# Side-chain chemistry of a minibinder against an invasion associated locus B family protein

A binder at this site must cover exposed hydrophobic side chains while accommodating the carboxylates among them, which are costly to strip of water. The target, an invasion associated locus B family protein from Sphingomonadales, spreads this mixed surface over strands, an acidic helix and a proline-rich loop.

Target sequence: MISFLFALAFGAQTAPASAPAAAPAAPAPGVWTFRESTDPAQPKSSTATVRAADGSRLLLRCDTVNVPIVSVQFMPKPAVAAGDSRIVTLTLDEGLADMTSWLFPGKGAYNGETAEVFLIVEEIAKAKKVRIGFPEGETMVEREFAGPGGDAMFRKVYATCGMPYAMPSVTPAPKKQ

Starting binder, with 69 residues and three helices: EPLLTKEEAEFMMEQTKIAINKSKEMAKTKEFKKMLKKNPEVMKRHDKFLDRLEKLMKKLQKEYKENYL

The two are predicted to dock like this:
């Protein structure tokens, strides 16, 4: 979503540059990483992300630009053009595929529906393997990712948005005791 | 004491309604019917997911009535 809002292109008037310094190594495939925004002048955000060997990503993201929104996103390589909603299949371990309709705003598949996201995230947190896919023309775009080994990073993402890690509710969750 | 303002609760109920409607409309598509033909068991997964959303909607409606009306 955000990648689409501020794509301003100005003419480039740069001399050929020297090779830049080596970038830090990217996280290894299958390793989930948590990242949080660092600029206090900008709305808070955070992600829990995993990569496949080809650089495709599965991620949970919190944005607080307007209302807080937690979304699950699947960013395949190569990127998928913007288009109509499609059925995204999600297969956890060796289970049956779950199917939900996701948006395709331009890079990949996006689901920001609060209740759907929690249902999906709760299951991903318990899985050792996550296979996610969608149709593209007559073929299937599908990738497999390692599971996160529990819900700890997902709880951090929800905390960024001030949202309980639970199905939506008007009242607070019961406290222990 | 509610966690959400009235406006926030209304927004959450609207988002849940949208999710329910999207799930129902998805089940009518040719794409879903092709997947169902290939593996009938996916209907059980769809029904379970939709049931959880509908139960959530009923819960939110009850909480909304109790806290804001």
């Amino acid at each position: 979503m955000i990648s689409f809002l501020f794509a301003l292109a100005f003419g480039a008037q740069t001399a050929p540059a020297s090779a830049p310094a080596a970038a830090p190594a990217a996280p290894a495939p299958g390793v989930w990483t948590f990242r949080e925004s660092t600029d206090p002048a900008q709305p808070k955000s955070s992600t829990a992300t995993v990569r496949a060997a080809d650089g495709s990503r599965l991620l949970l993201r919190c944005d607080t630009v307007n209302v807080p929104i937690v979304s699950v996103q699947f960013m395949p390589k190569p990127a998928v053009a913007a288009g109509d909603s499609r059925i995204v299949t999600l297969t956890l371990d060796e289970g049956l595929a779950d199917m939900t309709s996701w948006l395709f705003p331009g890079k990949g598949a996006y689901n920001g529906e609060t209740a759907e996201v929690f249902l999906i995230v709760e299951e991903i947190a318990k899985a050792k393997k996550v296979r996610i896919g969608f149709p593209e023309g007559e073929t299937m775009v599908e990738r497999e990712f390692a599971g996160p080994g529990g819900d700890a990073m997902f709880r951090k993402v929800y905390a960024t948005c001030g949202m309980p890690y639970a199905m939506p509710s008007v009242t607070p969750a019961p406290k222990k005791q | 004491e509610p966690l959400l303002t009235k406006e926030e609760a209304e927004f959450m109920m609207e988002q849940t309604k949208i999710a329910i409607n999207k799930s129902k409309e998805m089940a009518k598509t040719k794409e879903f019917k092709k997947m169902l033909k290939k593996n009938p068991e996916v209907m059980k997964r769809h029904d379970k997911f939709l049931d959880r959303l509908e139960k959530l909607m009923k819960k939110l409606q009850k909480e909304y009535k109790e806290n804001y009306l």

All structures and binding effects described here are computed, not measured. Each variant is built on the best design so far, the incumbent, and compared with it.

## p.Leu4Ile/p.Met26Asn

Binder Leu4, in the N-terminal loop, touches target Val170, while Met26 in helix 1 covers target Ile87, Met99, Thr100 and Ser101. What the pair does to predicted binding is weaken it. Ile4 retains Val170, but Asn26 keeps only Ile87 and a hydrogen bond to the Met99 backbone. Lost hydrophobic coverage is plausibly responsible, although neither mutation is isolated.

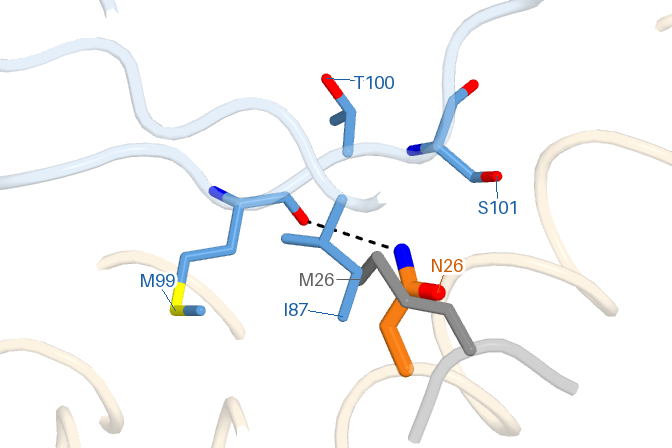
p.Met26Asn beside target Ile87, Met99, Thr100 and Ser101, with the old side chain gray, the new one orange and target residues blue. Here and below, any dashes link polar atoms that lie close in one sampled model; the text goes by what most predictions agree on, which may be fewer bonds.

## p.Leu60Met

Binder Leu60, in helix 3, rests against target Ser169. With methionine introduced, predicted affinity falls. Met60 meets target Pro168 instead, and binder Lys59 loses its hydrogen bond to the Pro168 backbone, suggesting a disturbed fit along the loop.

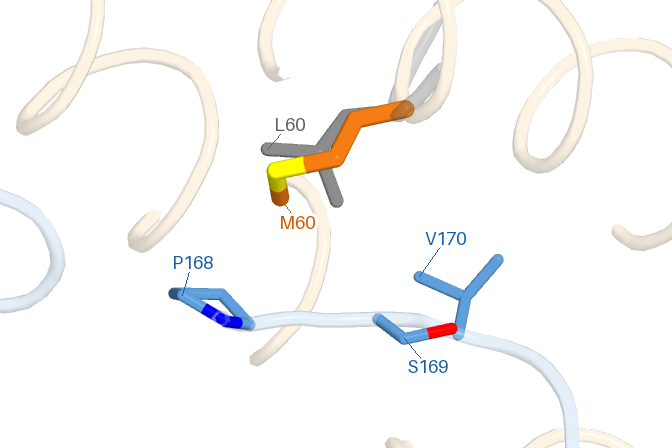
p.Leu60Met beside target Pro168, Ser169 and Val170.

## p.Leu56Phe

Binder Leu56, in helix 3, contacts target Met167 and Pro168. Carrying phenylalanine, the binder forms a far weaker modelled interaction than the incumbent. The ring adds target Ala115, but binder Lys59 and Leu60 lose loop contacts, perhaps displaced by its bulk.

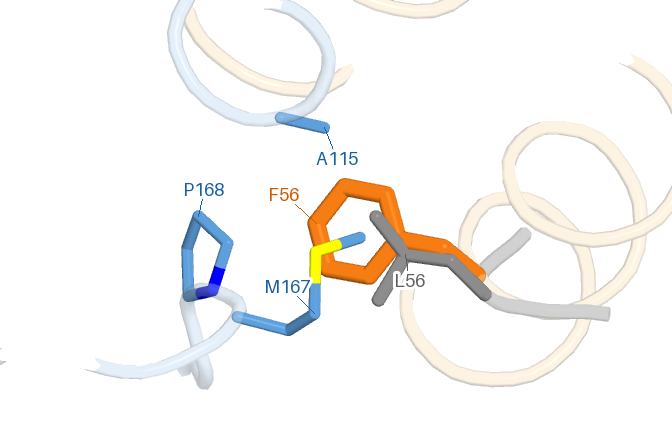
p.Leu56Phe among target Ala115, Met167 and Pro168.

## p.Phe49Val/p.Tyr68Val

In binder helix 3, Phe49 lies against target Thr100, Glu116 and Leu119, and Tyr68 against Val170. If both become valine, predicted binding drops sharply. The binder cannot be placed reliably, so its new contacts are unknown. Removing the central Phe49 ring may leave a cavity, though Tyr68 could also matter.

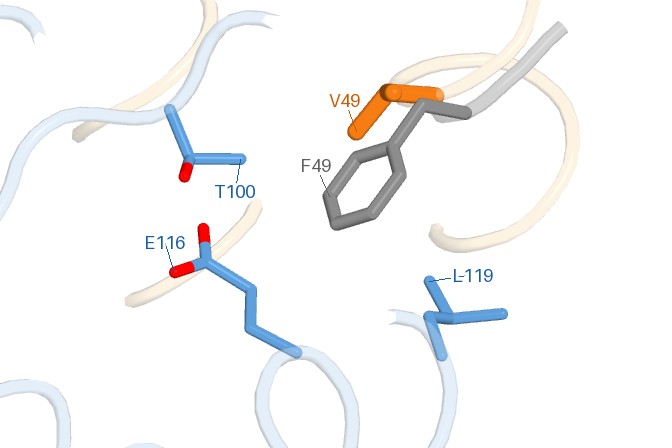
p.Phe49Val with target Thr100, Glu116 and Leu119.

## p.Phe32Leu

Binder Phe32, in helix 2, sits on target Ile87 and Met99. The predicted effect of leucine is to weaken binding greatly. No dependable arrangement of the complex emerges, but the result suggests that this strand patch needs the ring's size or shape as well as its hydrophobicity.

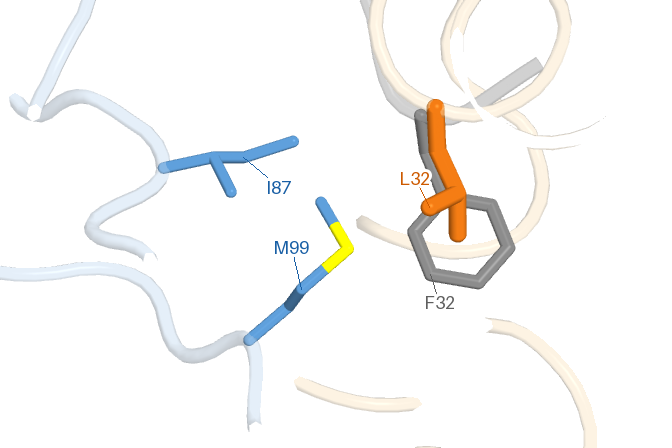
p.Phe32Leu with target Ile87 and Met99.

## p.Leu3Val

Binder Leu3, in the N-terminal loop, touches target Val170, Thr171 and Pro172 and shares a backbone hydrogen bond with Val170. With valine introduced, computed affinity rises, and this variant becomes the incumbent. Val3 keeps the hydrogen bond, Thr171 and Pro172, while binder Asn67 now meets Val170. Its β-branching may favor an extended backbone.

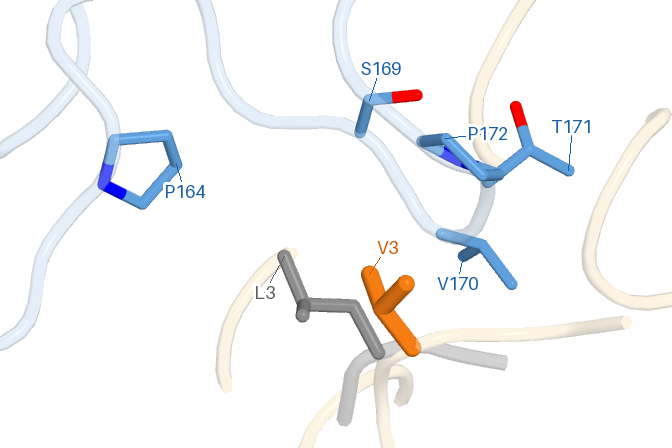
p.Leu3Val near target Val170, Thr171 and Pro172.

## p.Gln15Met

Binder Gln15, in helix 1, only grazes target Glu113. Carrying methionine, the binder is predicted to interact more weakly than the incumbent. Met15 makes the same marginal contact, so the contacts leave the loss unexplained.

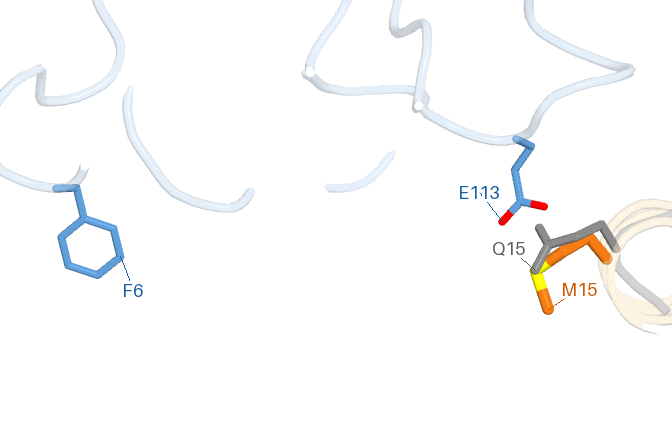
p.Gln15Met with target Phe6 and Glu113.

## p.Arg52Met/p.Glu63Thr

In binder helix 3, Arg52 touches target Leu119 and forms a salt bridge with Glu122, while Glu63 hydrogen-bonds to target Ser169, Thr171 and the Val170 backbone. If both mutations are made, modelled binding goes down steeply. Met52 merely brushes Glu123, and Thr63 scarcely reaches Pro168 and Ser169. The binder shifts and loses the Val3 backbone hydrogen bond, probably because polar anchors are missing.

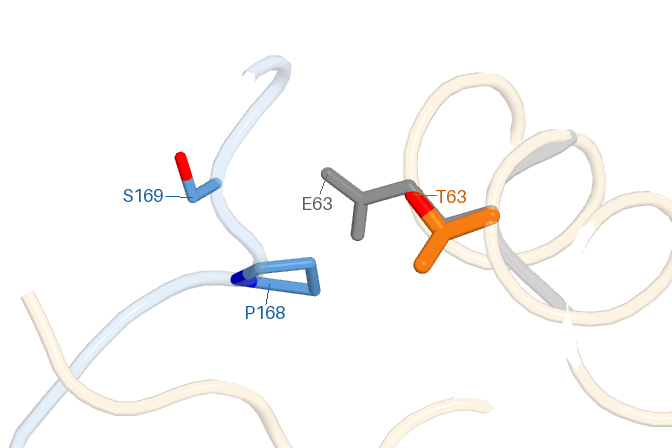
p.Glu63Thr near target Pro168 and Ser169, with the old binder superposed on the new pose.

## p.Leu4Phe/p.Glu10Asn

Binder Leu4 touches target Val170, whereas Glu10 in helix 1 has no persistent target partner. What these mutations do to computed binding is weaken it. Phe4 retains Val170 and Asn10 remains unengaged, but binder Lys59 loses a hydrogen bond to target Ser169, and Asn67 leaves Val170. Either crowding or reduced helix stability could contribute.

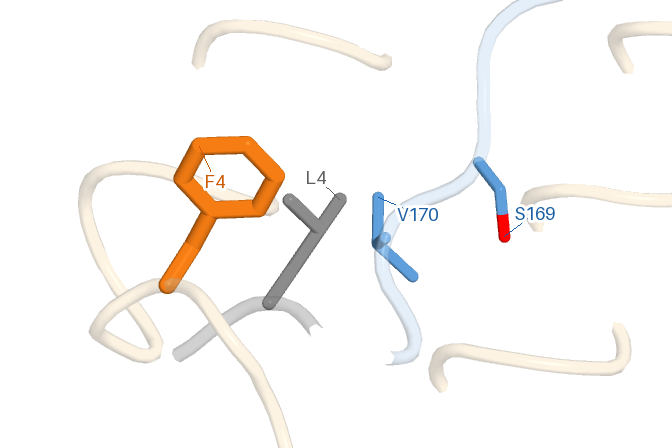
p.Leu4Phe beside target Ser169 and Val170.

## p.Phe32Ala/p.Arg45Ile

Binder Phe32 covers target Ile87 and Met99, and Arg45 in helix 3 runs along target Leu96, Ala97 and Asp98, pairing with the aspartate's charge. With both mutations introduced, predicted affinity falls greatly. Ala32 hardly reaches its patch, and Ile45 keeps the packing without the salt bridge. Loss of the ring is a likely contributor, given p.Phe32Leu.

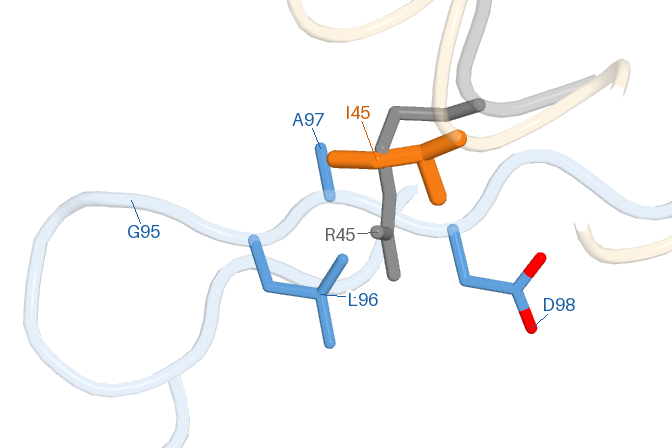
p.Arg45Ile beside target Leu96, Ala97 and Asp98.

## p.Val42Thr/p.Arg45Tyr

Binder Val42, in helix 3, touches target Met99, one turn from Arg45 and its salt bridge to target Asp98. Carrying both mutations, the binder forms a stronger predicted interaction than the incumbent and replaces it. Thr42 retains Met99, and Tyr45 covers Ala97 and Met99. Binder Leu4, Gln15 and Lys22 gain target Pro164, Thr114 and Glu116 respectively, while Val3 loses its backbone hydrogen bond. The new packing may outweigh the lost polar bonds, but neither mutation can be credited alone.

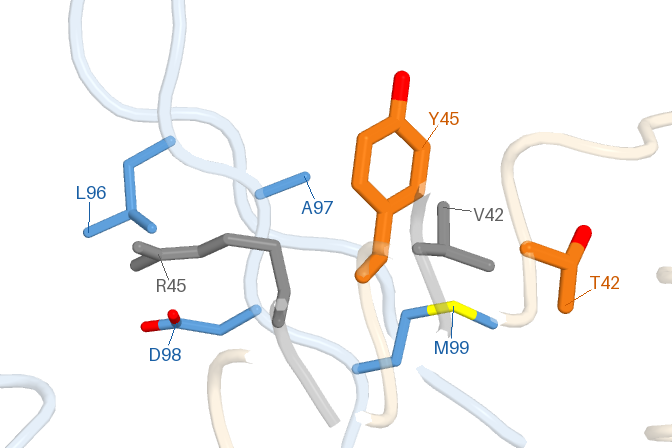
p.Val42Thr/p.Arg45Tyr along target Leu96, Ala97, Asp98 and Met99.

## p.Arg52Lys

Binder Arg52 now forms salt bridges with target Asp98, Glu122 and Glu123, and lies against Leu119, hydrogen-bonding to its backbone. If lysine is substituted, predicted binding goes down sharply. Lys52 keeps only the bridges to Asp98 and Glu123. Charge alone appears insufficient, presumably because the broad guanidinium group serves more partners at once.

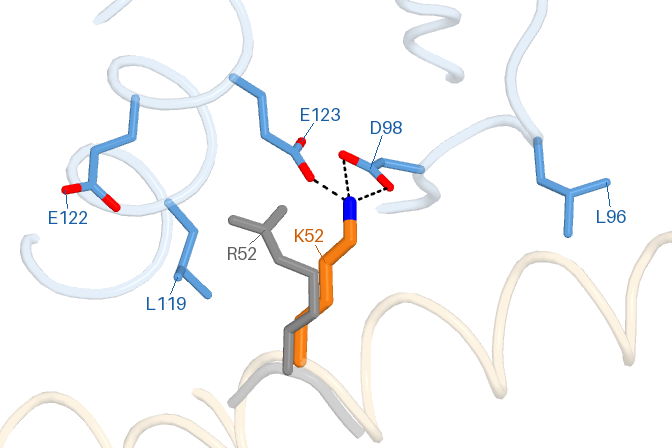
p.Arg52Lys among target Asp98, Leu119, Glu122 and Glu123.

## p.Gln15Lys

Binder Gln15 now rests on target Thr114. The modelled effect of lysine is to weaken binding greatly. Lys15 forms a salt bridge with target Glu113, but the binder shifts, and its Lys22 loses both the hydrogen bond to the Ser101 backbone and packing against Glu116. The new ion pair seems to cost more than it supplies.

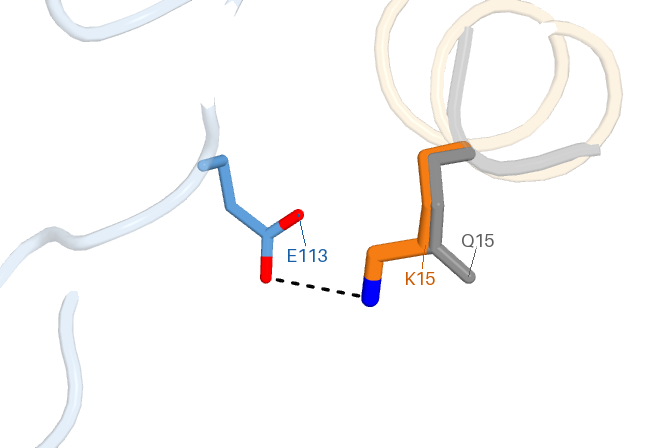
p.Gln15Lys near target Glu113, with the old binder superposed on the new pose.

## p.Leu4Thr/p.Tyr45Leu

Binder Leu4 now contacts target Pro164, Pro168 and Ser169, while Tyr45 covers target Ala97 and Met99. With the pair introduced, computed affinity falls steeply. Thr4 touches only Val170, Leu45 touches only Ala97, and binder Arg52 loses its hydrogen bond to Leu119. Reduced coverage at either position could be responsible.

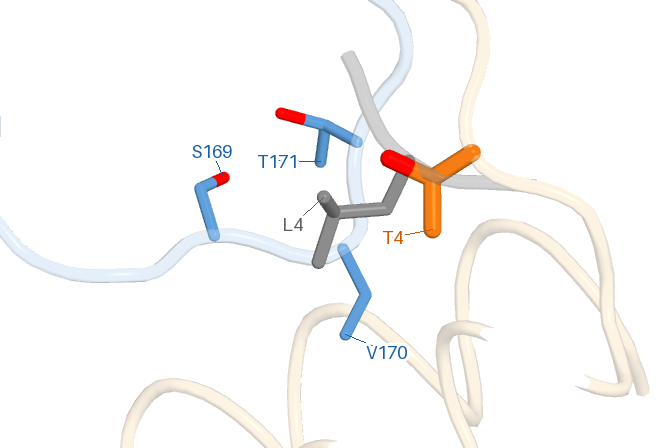
p.Leu4Thr near target Ser169, Val170 and Thr171, with the old binder superposed on the new pose.

## p.Lys59Ala

Binder Lys59, in helix 3, now lies against target Ser169 without a hydrogen bond. Carrying alanine, the binder forms a stronger modelled interaction than the incumbent, and the mutation is kept. Ala59 contacts Pro168, Ser169 and Val170, while binder Val3, Phe11 and Leu56 gain target Pro168, Thr114 and Met167 respectively. The small side chain probably lets the loop settle closer.

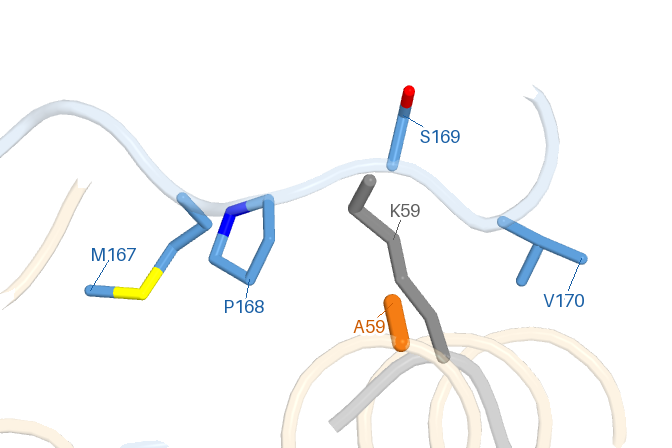
p.Lys59Ala beside target Met167, Pro168, Ser169 and Val170.

## p.Leu3Val/p.Val42Thr/p.Arg45Tyr/p.Lys59Ala

The best design combines these four mutations. Its interface is modelled with confidence, and its predicted binding is far better than that of the starting binder.

Final sequence: EPVLTKEEAEFMMEQTKIAINKSKEMAKTKEFKKMLKKNPETMKYHDKFLDRLEKLMKALQKEYKENYL

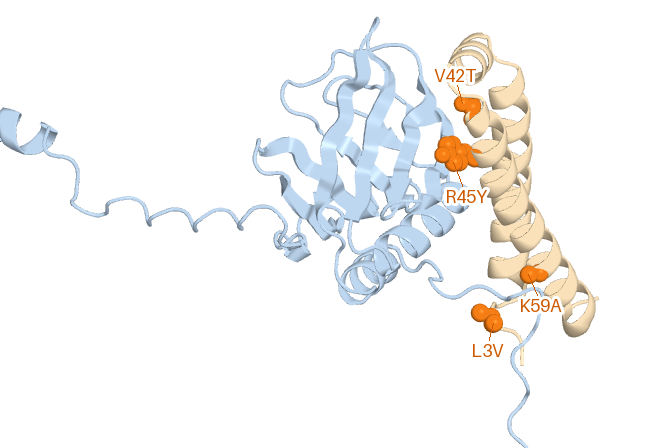
The final complex, with the target pale blue, the binder pale orange and the mutated side chains as orange spheres.

Over the target's Ile87, Ala97 and Met99, the predictions favor broad, largely nonpolar coverage by binder Met26, Phe32 and the Thr42/Tyr45 pair, with the most direct evidence for the ring of Phe32. At the target's acidic helix, they favor binder Arg52 for its salt bridges and backbone hydrogen bond, Gln15 beside target Thr114 and, less certainly, Phe49 against target Leu119.

Along the target's proline-rich loop, they favor aliphatic binder residues of modest size: Val3, Ala59, Leu56, Leu60 and probably Leu4. They disfavor bulkier or longer replacements for those leucines, smaller replacements for the central aromatics, lysine in place of Arg52, and a new salt bridge that comes at the expense of neighboring contacts.